# A nanobody against a cytochrome c oxidase assembly protein

The starting design was a nanobody set against the strands, loops and helices of a cytochrome c oxidase assembly protein from Bacillales.

Target sequence: MKLRAALFLCAVTLMLSACNHTIETNMSEMMPDFKFVTQDDEPLGLEDLKGDWWIAYFSYTNCETICPRTTANMVSIQEELKEEGLTPQIISFGIDPERDTQDVLKNYAMDYGADLSTMSFLTGYDFETVRDLSMNTFHSILEKGALDQRAHSYFFYLVSPKGEVVKKYDGITKSQNELLVEDVKTVSGK

Starting nanobody: EVQLVESGGGLVQPGGSLRLSCAASGFTVSRFFMYWVRQAPGKGLEWVSEITGRKGRTKYPDSVKGRFTISRDNAKNTLYLQMNSLRPEDTAVYYCAKRNGFVGPDSFDYRGQGTLVTVSS

This is the structural model for those sequences.
Amino acid sequence: MKLRAALFLCAVTLMLSACNHTIETNMSEMMPDFKFVTQDDEPLGLEDLKGDWWIAYFSYTNCETICPRTTANMVSIQEELKEEGLTPQIISFGIDPERDTQDVLKNYAMDYGADLSTMSFLTGYDFETVRDLSMNTFHSILEKGALDQRAHSYFFYLVSPKGEVVKKYDGITKSQNELLVEDVKTVSGK
Amino acid sequence: EVQLVESGGGLVQPGGSLRLSCAASGFTVSRFFMYWVRQAPGKGLEWVSEITGRKGRTKYPDSVKGRFTISRDNAKNTLYLQMNSLRPEDTAVYYCAKRNGFVGPDSFDYRGQGTLVTVSS
Repeated sequence: MKLRAALFLCAVTLMLSACNHTIETNMSEMMPDFKFVTQDDEPLGLEDLKGDWWIAYFSYTNCETICPRTTANMVSIQEELKEEGLTPQIISFGIDPERDTQDVLKNYAMDYGADLSTMSFLTGYDFETVRDLSMNTFHSILEKGALDQRAHSYFFYLVSPKGEVVKKYDGITKSQNELLVEDVKTVSGK
Repeated sequence: EVQLVESGGGLVQPGGSLRLSCAASGFTVSRFFMYWVRQAPGKGLEWVSEITGRKGRTKYPDSVKGRFTISRDNAKNTLYLQMNSLRPEDTAVYYCAKRNGFVGPDSFDYRGQGTLVTVSS
């Protein structure tokens, strides 16, 4: 009895340890194949991101409301992950591509202290393209508002190596930012 | 209004050369991925060149690499395709296309009638 119970308990413990790379998810949408340009005038598309976990969010430089908070929070998340030895790609899908040129985005990113070796701010498309992406893939409304402001998602999104959006996090809530960091550590085996 | 007007097609013998032009209006070509695509008789659309970025980075499929060169003149908002060492299998209607960022056969955005290139003796 005791020897068989000990062997069973060890087997259950091993199975639990083997499952420690999984997270709770709240989304399931495949990213469309895309090719955009970064703040450094470099092409970047889905094929460059597949094979690793990566993080997405939306921003634009003339945002006077939520984007200063979400971008500052994302830079803090980048730094915290780097302290853990993790450098997932972080992608900002620009939602004002007509005004946010590569140089404008680069200056914006540098003003927030972003590490552009693993964070990219995308442009090179029409507003309709990013609106379709936001609404069809990220399930978030994106519309032009009064005085050139955008009604837009403040969520952060975790994307799997196969290009599946698996989880969204409130980008301005501290506990949700901490959860994103923990989930990245979990899926990366830390 | 986006407009793309292709020109420069014609009849050419195998081994010959042609230069296609695409006059663009309603948008700035250097802001987007720009393409030359072709449609051979009874076939689907096939991309044959890509140019993007302010610096004009280029890409080609193996079928035309080394023979075709895409370029643009940003001051004229015009796209070009230099085609050298032409083969009968290059016979197609050629279109310039603006892509709005998504990838796939139905995501090519083209506006003109195209220009016919015929490679034959």

All structures and outcomes here were predicted by computation, without experimental confirmation. Numbering is sequential along each chain and follows no antibody scheme.

In CDR1, the binder's F33 lay on the target strand running from K35 to V37. CDR2 brought basic side chains to an acidic patch around target D41, while its E50 paired with target K35. CDR3 made backbone hydrogen bonds with target D33 and K35, its F102 rested on target P32, T129 and L133, and its K98 formed a salt bridge with target D126.

## K55R and V103S

The first variant altered binder K55, whose backbone hydrogen-bonded to target D41, and V103, which paired backbones with target D33 and touched D33 and F34. With both substitutions, predicted affinity fell. No reliable pose emerged, and neither change could be singled out. The starting design remained the template, the best design so far on which each variant was built.

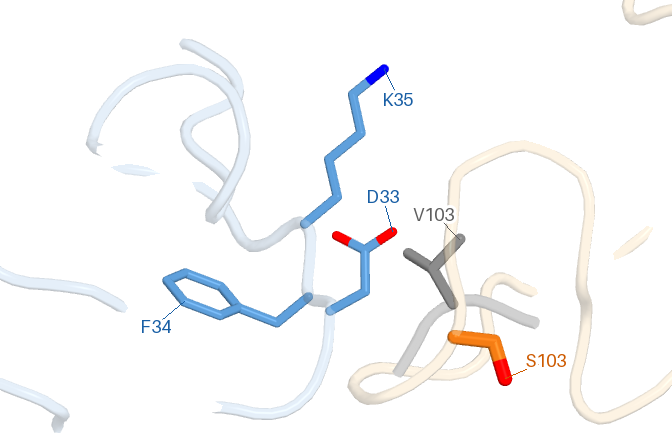
V103S beside target D33, F34 and K35, with the old side chain in gray, the new one in orange and target residues in blue. In every panel, a dashed line is a polar contact in that particular model; some don't hold up in repeat predictions, and the text doesn't count them.

## F33Q and R57Y

Binder F33 covered target K35, F36, V37 and P43, while R57 bonded to the target's D41 backbone, paired with E42 and touched P43. This variant was expected to bind more weakly than the template. Its placement was uncertain, but losing either an aromatic cover or a charge pair could have been costly.

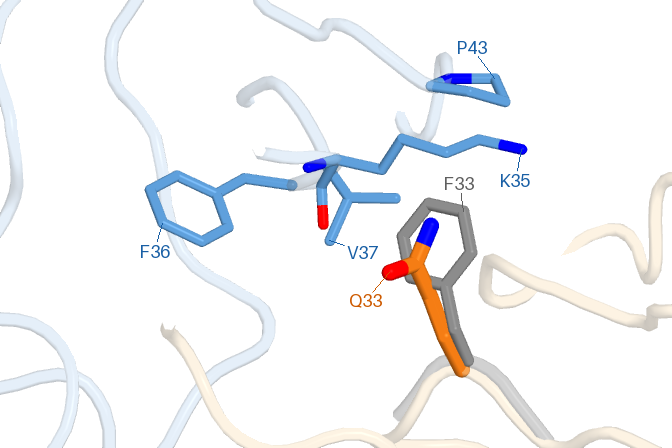
F33Q, overlaid on the template's pose, with target K35, F36, V37 and P43.

## G53E and G101A

Two binder glycines received side chains: G53, which grazed target D41, and G101, which paired backbones with target K35. The prediction placed the variant below the template. It gave no dependable contacts, so repulsion near D41 and crowding at the strand remained only possibilities.

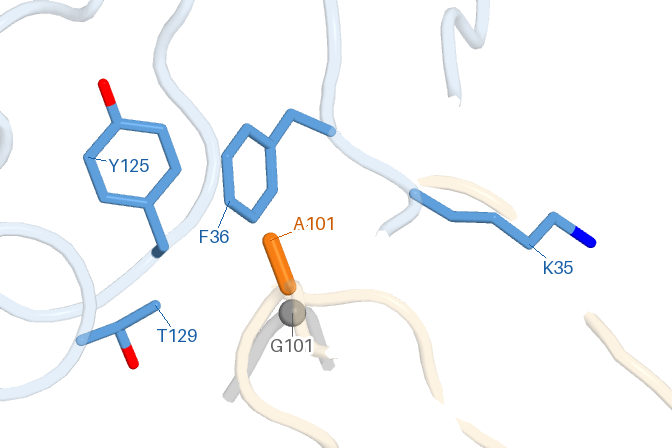
G101A, overlaid on the template's pose, with target K35, F36, Y125 and T129.

## F33W

Tryptophan replaced binder F33 over target K35 to V37 and P43. When the binder carried this substitution, its computed affinity dropped. The pose was unresolved, but the result suggested that an aromatic ring was not sufficient and that size or shape mattered.

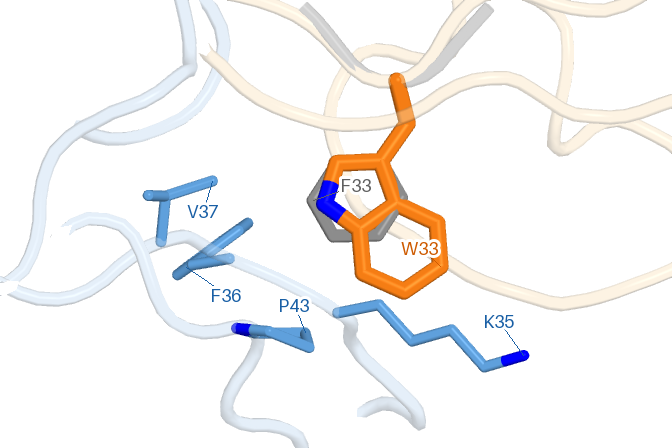
F33W with target K35, F36, V37 and P43.

## R31K

In CDR1, R31 hydrogen-bonded to the backbone of target P97 and lay against E98. The lysine variant was expected to bind less tightly than the template. No trustworthy pose showed why, although retaining the positive charge was evidently not enough.

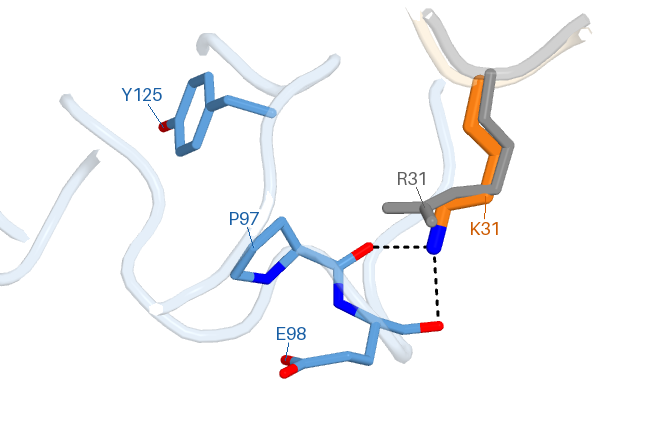
R31K near target P97, E98 and Y125.

## F33Y and N100D

This pair added a hydroxyl to binder F33 on the target strand and a negative charge at binder N100, whose backbone bonded to target T129. Modelling ranked it below the template and left its position unsettled. The hydroxyl may have fitted poorly, or the aspartate may have been repelled by target D126.

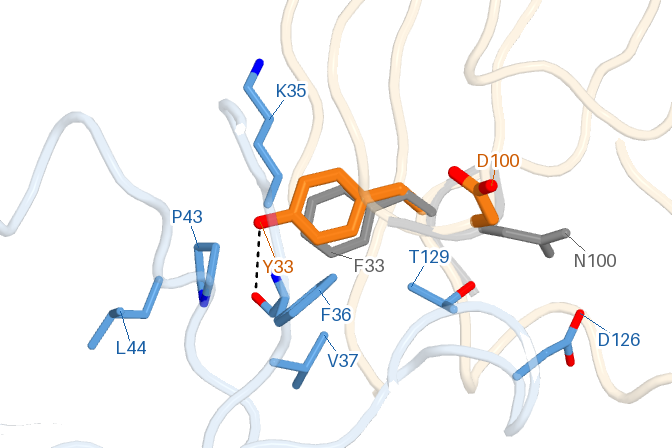
F33Y and N100D with target K35 to V37, P43, D126 and T129.

## R54K

In CDR2, R54 formed a salt bridge with target D103 and bonded through its backbone to target D41. With lysine there, predicted affinity rose. K54 preserved both interactions and also lay against target Q102, suggesting that the slimmer cation fitted better beside that helix. This variant became the template.

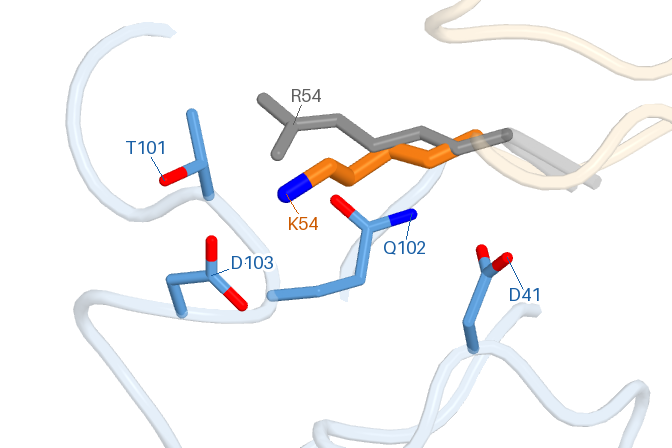
R54K with target D41, T101, Q102 and D103.

## R31S and R57N

Two binder arginines were shortened. R31 now bonded to the backbones of target P97 and Y125, and R57 formed salt bridges with target D41 and E42. The variant was expected to bind far more weakly than the template. No credible pose was found, and the loss could not be divided between the substitutions.

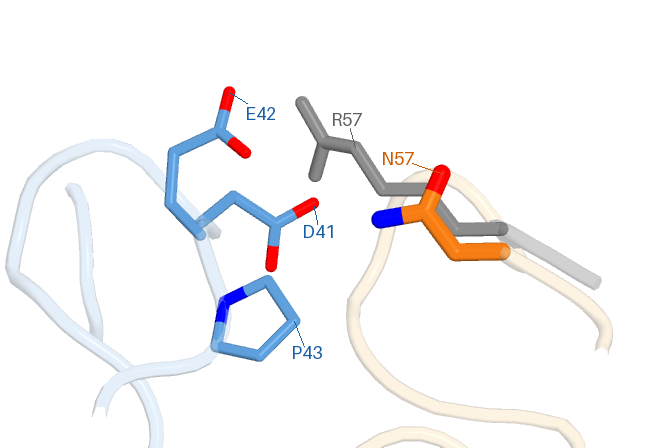
R57N beside target D41, E42 and P43.

## T52Y and R57N

R57N, at the target's acidic D41 and E42, was next combined with a tyrosine at binder T52, which had only brushed target V37 and P43. The calculation placed this pair above the template.

Y52 rested on target P43, and N57 hydrogen-bonded to D41 and its backbone. Binder F33 also gained contact with target P43, and K54 packed against target D103, although binder R99 came close to the like-charged target K35. Aromatic rings pack well on proline, which may have outweighed the lost salt bridges, but neither substitution was tested alone. Both were carried forward. Since asparagine was acceptable here, R31S became the likelier cause of the preceding loss.

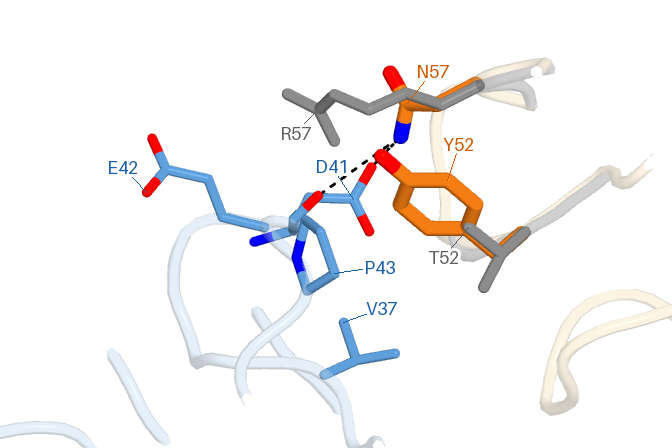
T52Y and R57N with target V37, D41, E42 and P43.

## K54N

Asparagine replaced binder K54, which lay against target D103 and paired with its charge. Predicted affinity held roughly steady. N54 retained only the backbone hydrogen bond to target D41, implying that the salt bridge added little net benefit in this setting. The template kept lysine.

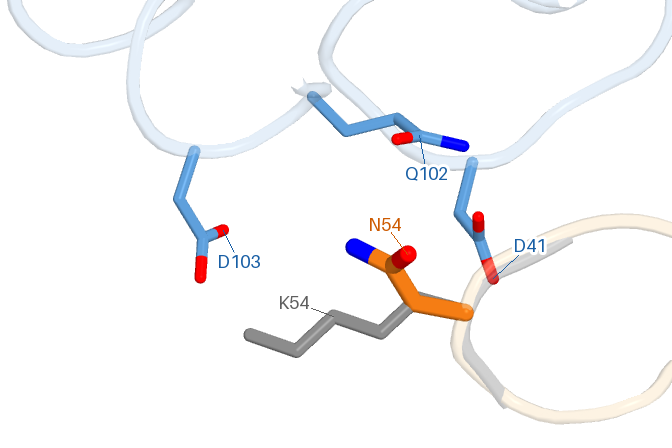
K54N with target D41, Q102 and D103.

## R31S and F33I

Both changes fell in CDR1, where R31 bonded to target P97 and Y125 and F33 covered the target strand. Much weaker binding was expected than for the template. The complex could not be placed reliably. A branched isoleucine may have been a poor substitute for a flat ring, but the serine could equally have contributed.

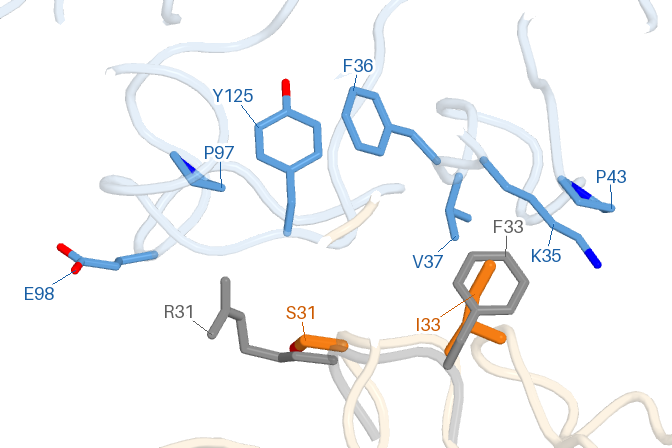
R31S and F33I with target K35 to V37, P43, P97, E98 and Y125.

## R99F

In CDR3, R99 held its positive charge close to target K35. The prediction put the phenylalanine variant far above the template.

F99 packed against K35, and binder Y35 gained a hydrogen bond to the same lysine. Binder F102 exchanged contact with target L133 for F34, which binder V103 no longer touched. The substitution probably relieved repulsion while giving the lysine's hydrocarbon stem a ring to lie on, leaving its charged tip to polar partners. This variant became the template.

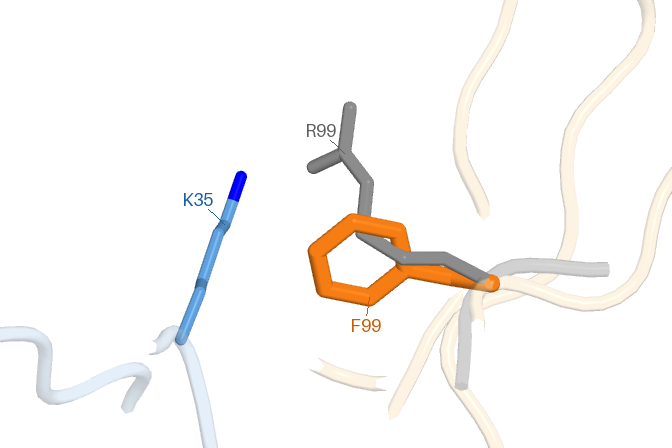
R99F beside target K35.

## Y52F

This substitution removed the hydroxyl from binder Y52, which rested on target P43. Computed affinity was essentially unchanged. F52 made the same contact, suggesting that the ring was the useful part. Tyrosine stayed in the template.

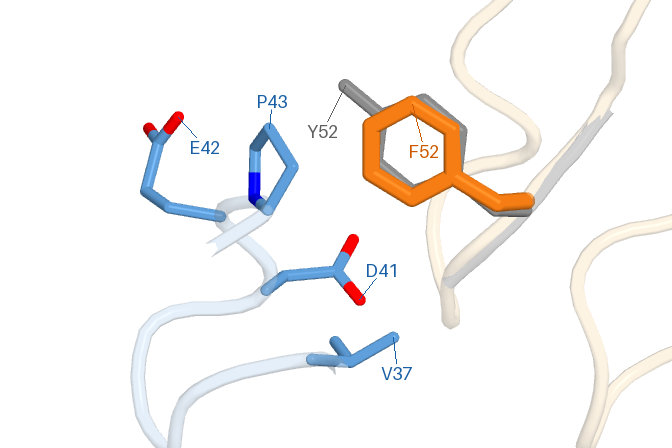
Y52F with target V37, D41, E42 and P43.

## K54R and K55R

Arginines replaced binder K54, the partner of target D103, and K55, which met target D41 through its backbone. The variant was expected to bind about as tightly as the template. R54 kept the salt bridge but lost the packing on D103. R55 added a hydrogen bond to the target's D40 backbone, plus packing and a salt bridge with D41. The cost of stripping water from these charges may have offset the gains. Neither change was kept.

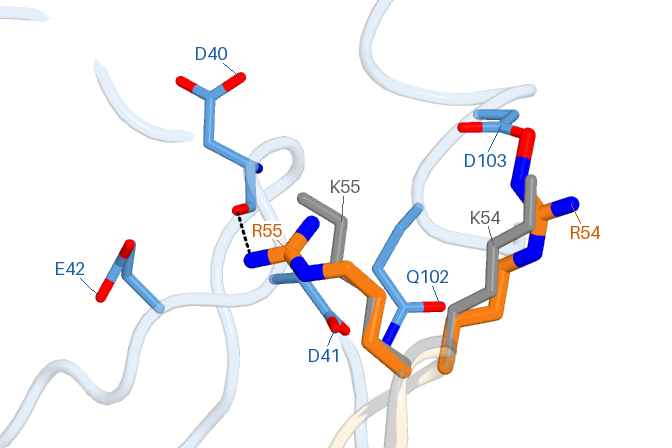
K54R and K55R with target D40, D41, E42, Q102 and D103.

## Y52R

Arginine replaced the ring of binder Y52 on target P43. Modelling placed the variant below the template. R52 still touched P43, bonded to the target's D41 backbone and paired with E42, but binder N57 lost a hydrogen bond to D41 and binder K54 its packing on D103. The new polar contacts apparently did not repay the missing ring and the disturbed neighbours.

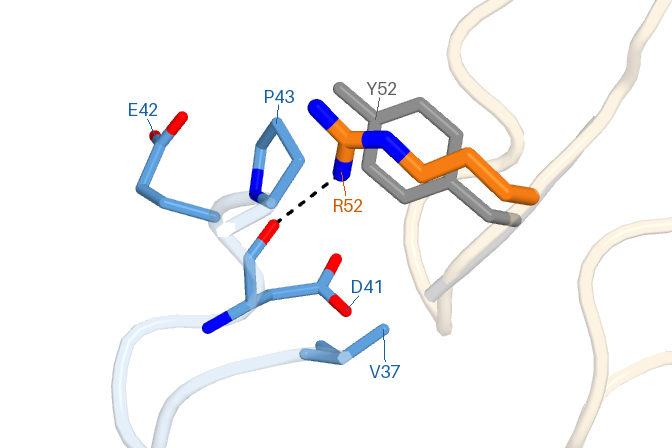
Y52R with target V37, D41, E42 and P43.

## R31V and F32M

Binder R31 bonded to target P97 and Y125 and touched E98, while F32 lay on target Y125 and D126. With both replaced, predicted affinity stayed about level. V31 packed against target G124, and M32 kept the phenylalanine's partners. Binder F102 regained target L133, while F33 lost target P43. Arginine was thus dispensable in this combination, perhaps because new packing offered compensation that lysine and serine had not. The template was unchanged.

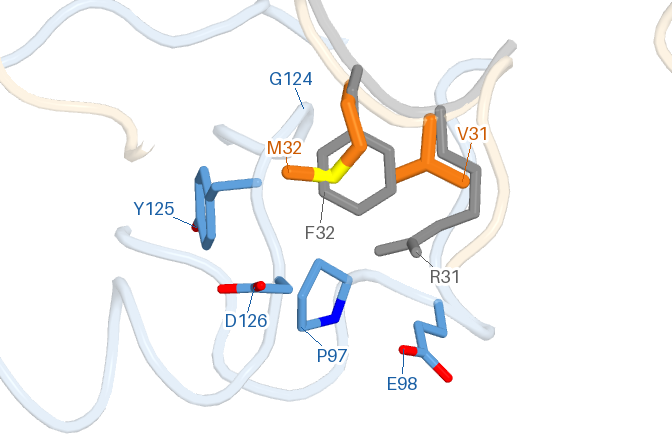
R31V and F32M with target P97, E98, G124, Y125 and D126.

## F33L and G101I

Aliphatic side chains replaced binder F33, over the target strand, and G101, whose backbone paired with target K35. This variant was expected to bind far less tightly than the template. Without a dependable pose, loss of the ring and obstruction of the backbone pairing were both plausible causes.

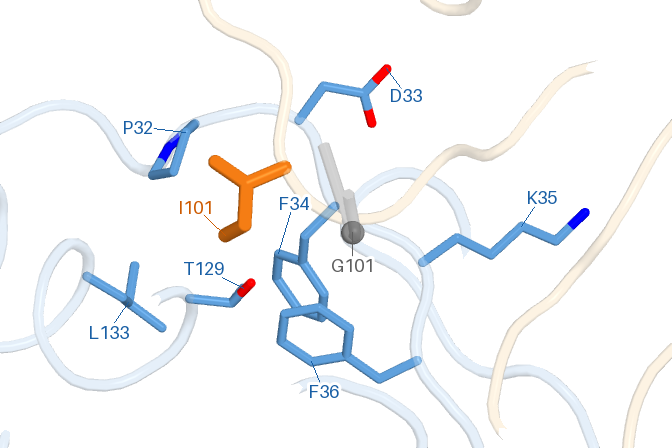
G101I with target P32 to F36, T129 and L133.

## N100F and G101E

In CDR3, N100 and G101 bonded through their backbones to target T129 and K35, respectively. The calculation ranked their joint replacement far below the template. No clear pose emerged. Larger side chains may have kept the loop from approaching the strand, although G101 was never changed alone.

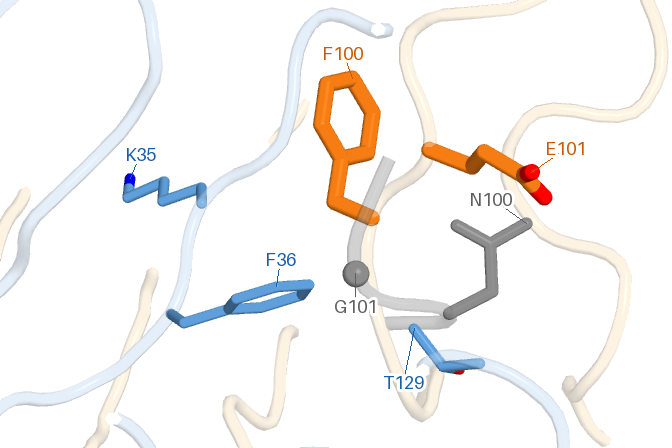
N100F and G101E, overlaid on the template's pose, with target K35, F36 and T129.

## The resulting design

The best design was the R99F variant, which also carried T52Y, R54K and R57N. It was predicted to bind far better than the starting nanobody, with a confidently modelled interface.

Final sequence: EVQLVESGGGLVQPGGSLRLSCAASGFTVSRFFMYWVRQAPGKGLEWVSEIYGKKGNTKYPDSVKGRFTISRDNAKNTLYLQMNSLRPEDTAVYYCAKFNGFVGPDSFDYRGQGTLVTVSS

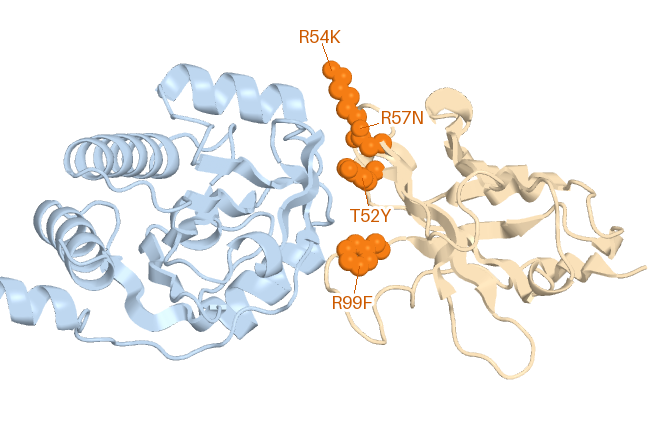
The final complex, with the target in pale blue, the binder in pale orange and the side chains that differ from the start as orange spheres.

## What the target wanted from a binder

The predictions favored a binder organized around target K35, with F33 and F99 packing against it, Y35 and E50 as polar partners, and G101 bonding to its backbone. Replacing the nearby cation at binder position 99 with a ring gave the clearest gain. Binder V103 extended the backbone pairing, F102 supplied hydrophobic contact and K98 paired with target D126, although the last two were never varied.

In CDR2, the predictions favored tyrosine or phenylalanine at position 52 against target P43, together with hydrogen bonds to target D41 from positions 54, 55 and 57. Lysine outperformed arginine at 54 when tested alone, yet asparagine later served about as well. Extra salt bridges to the acidic patch brought no predicted advantage.

The changes to avoid were arginine at binder position 52, lysine or serine at 31, and replacement of F33 or G101. Every variant altering either of those last two residues fared worse, though only F33W was tested without a second substitution.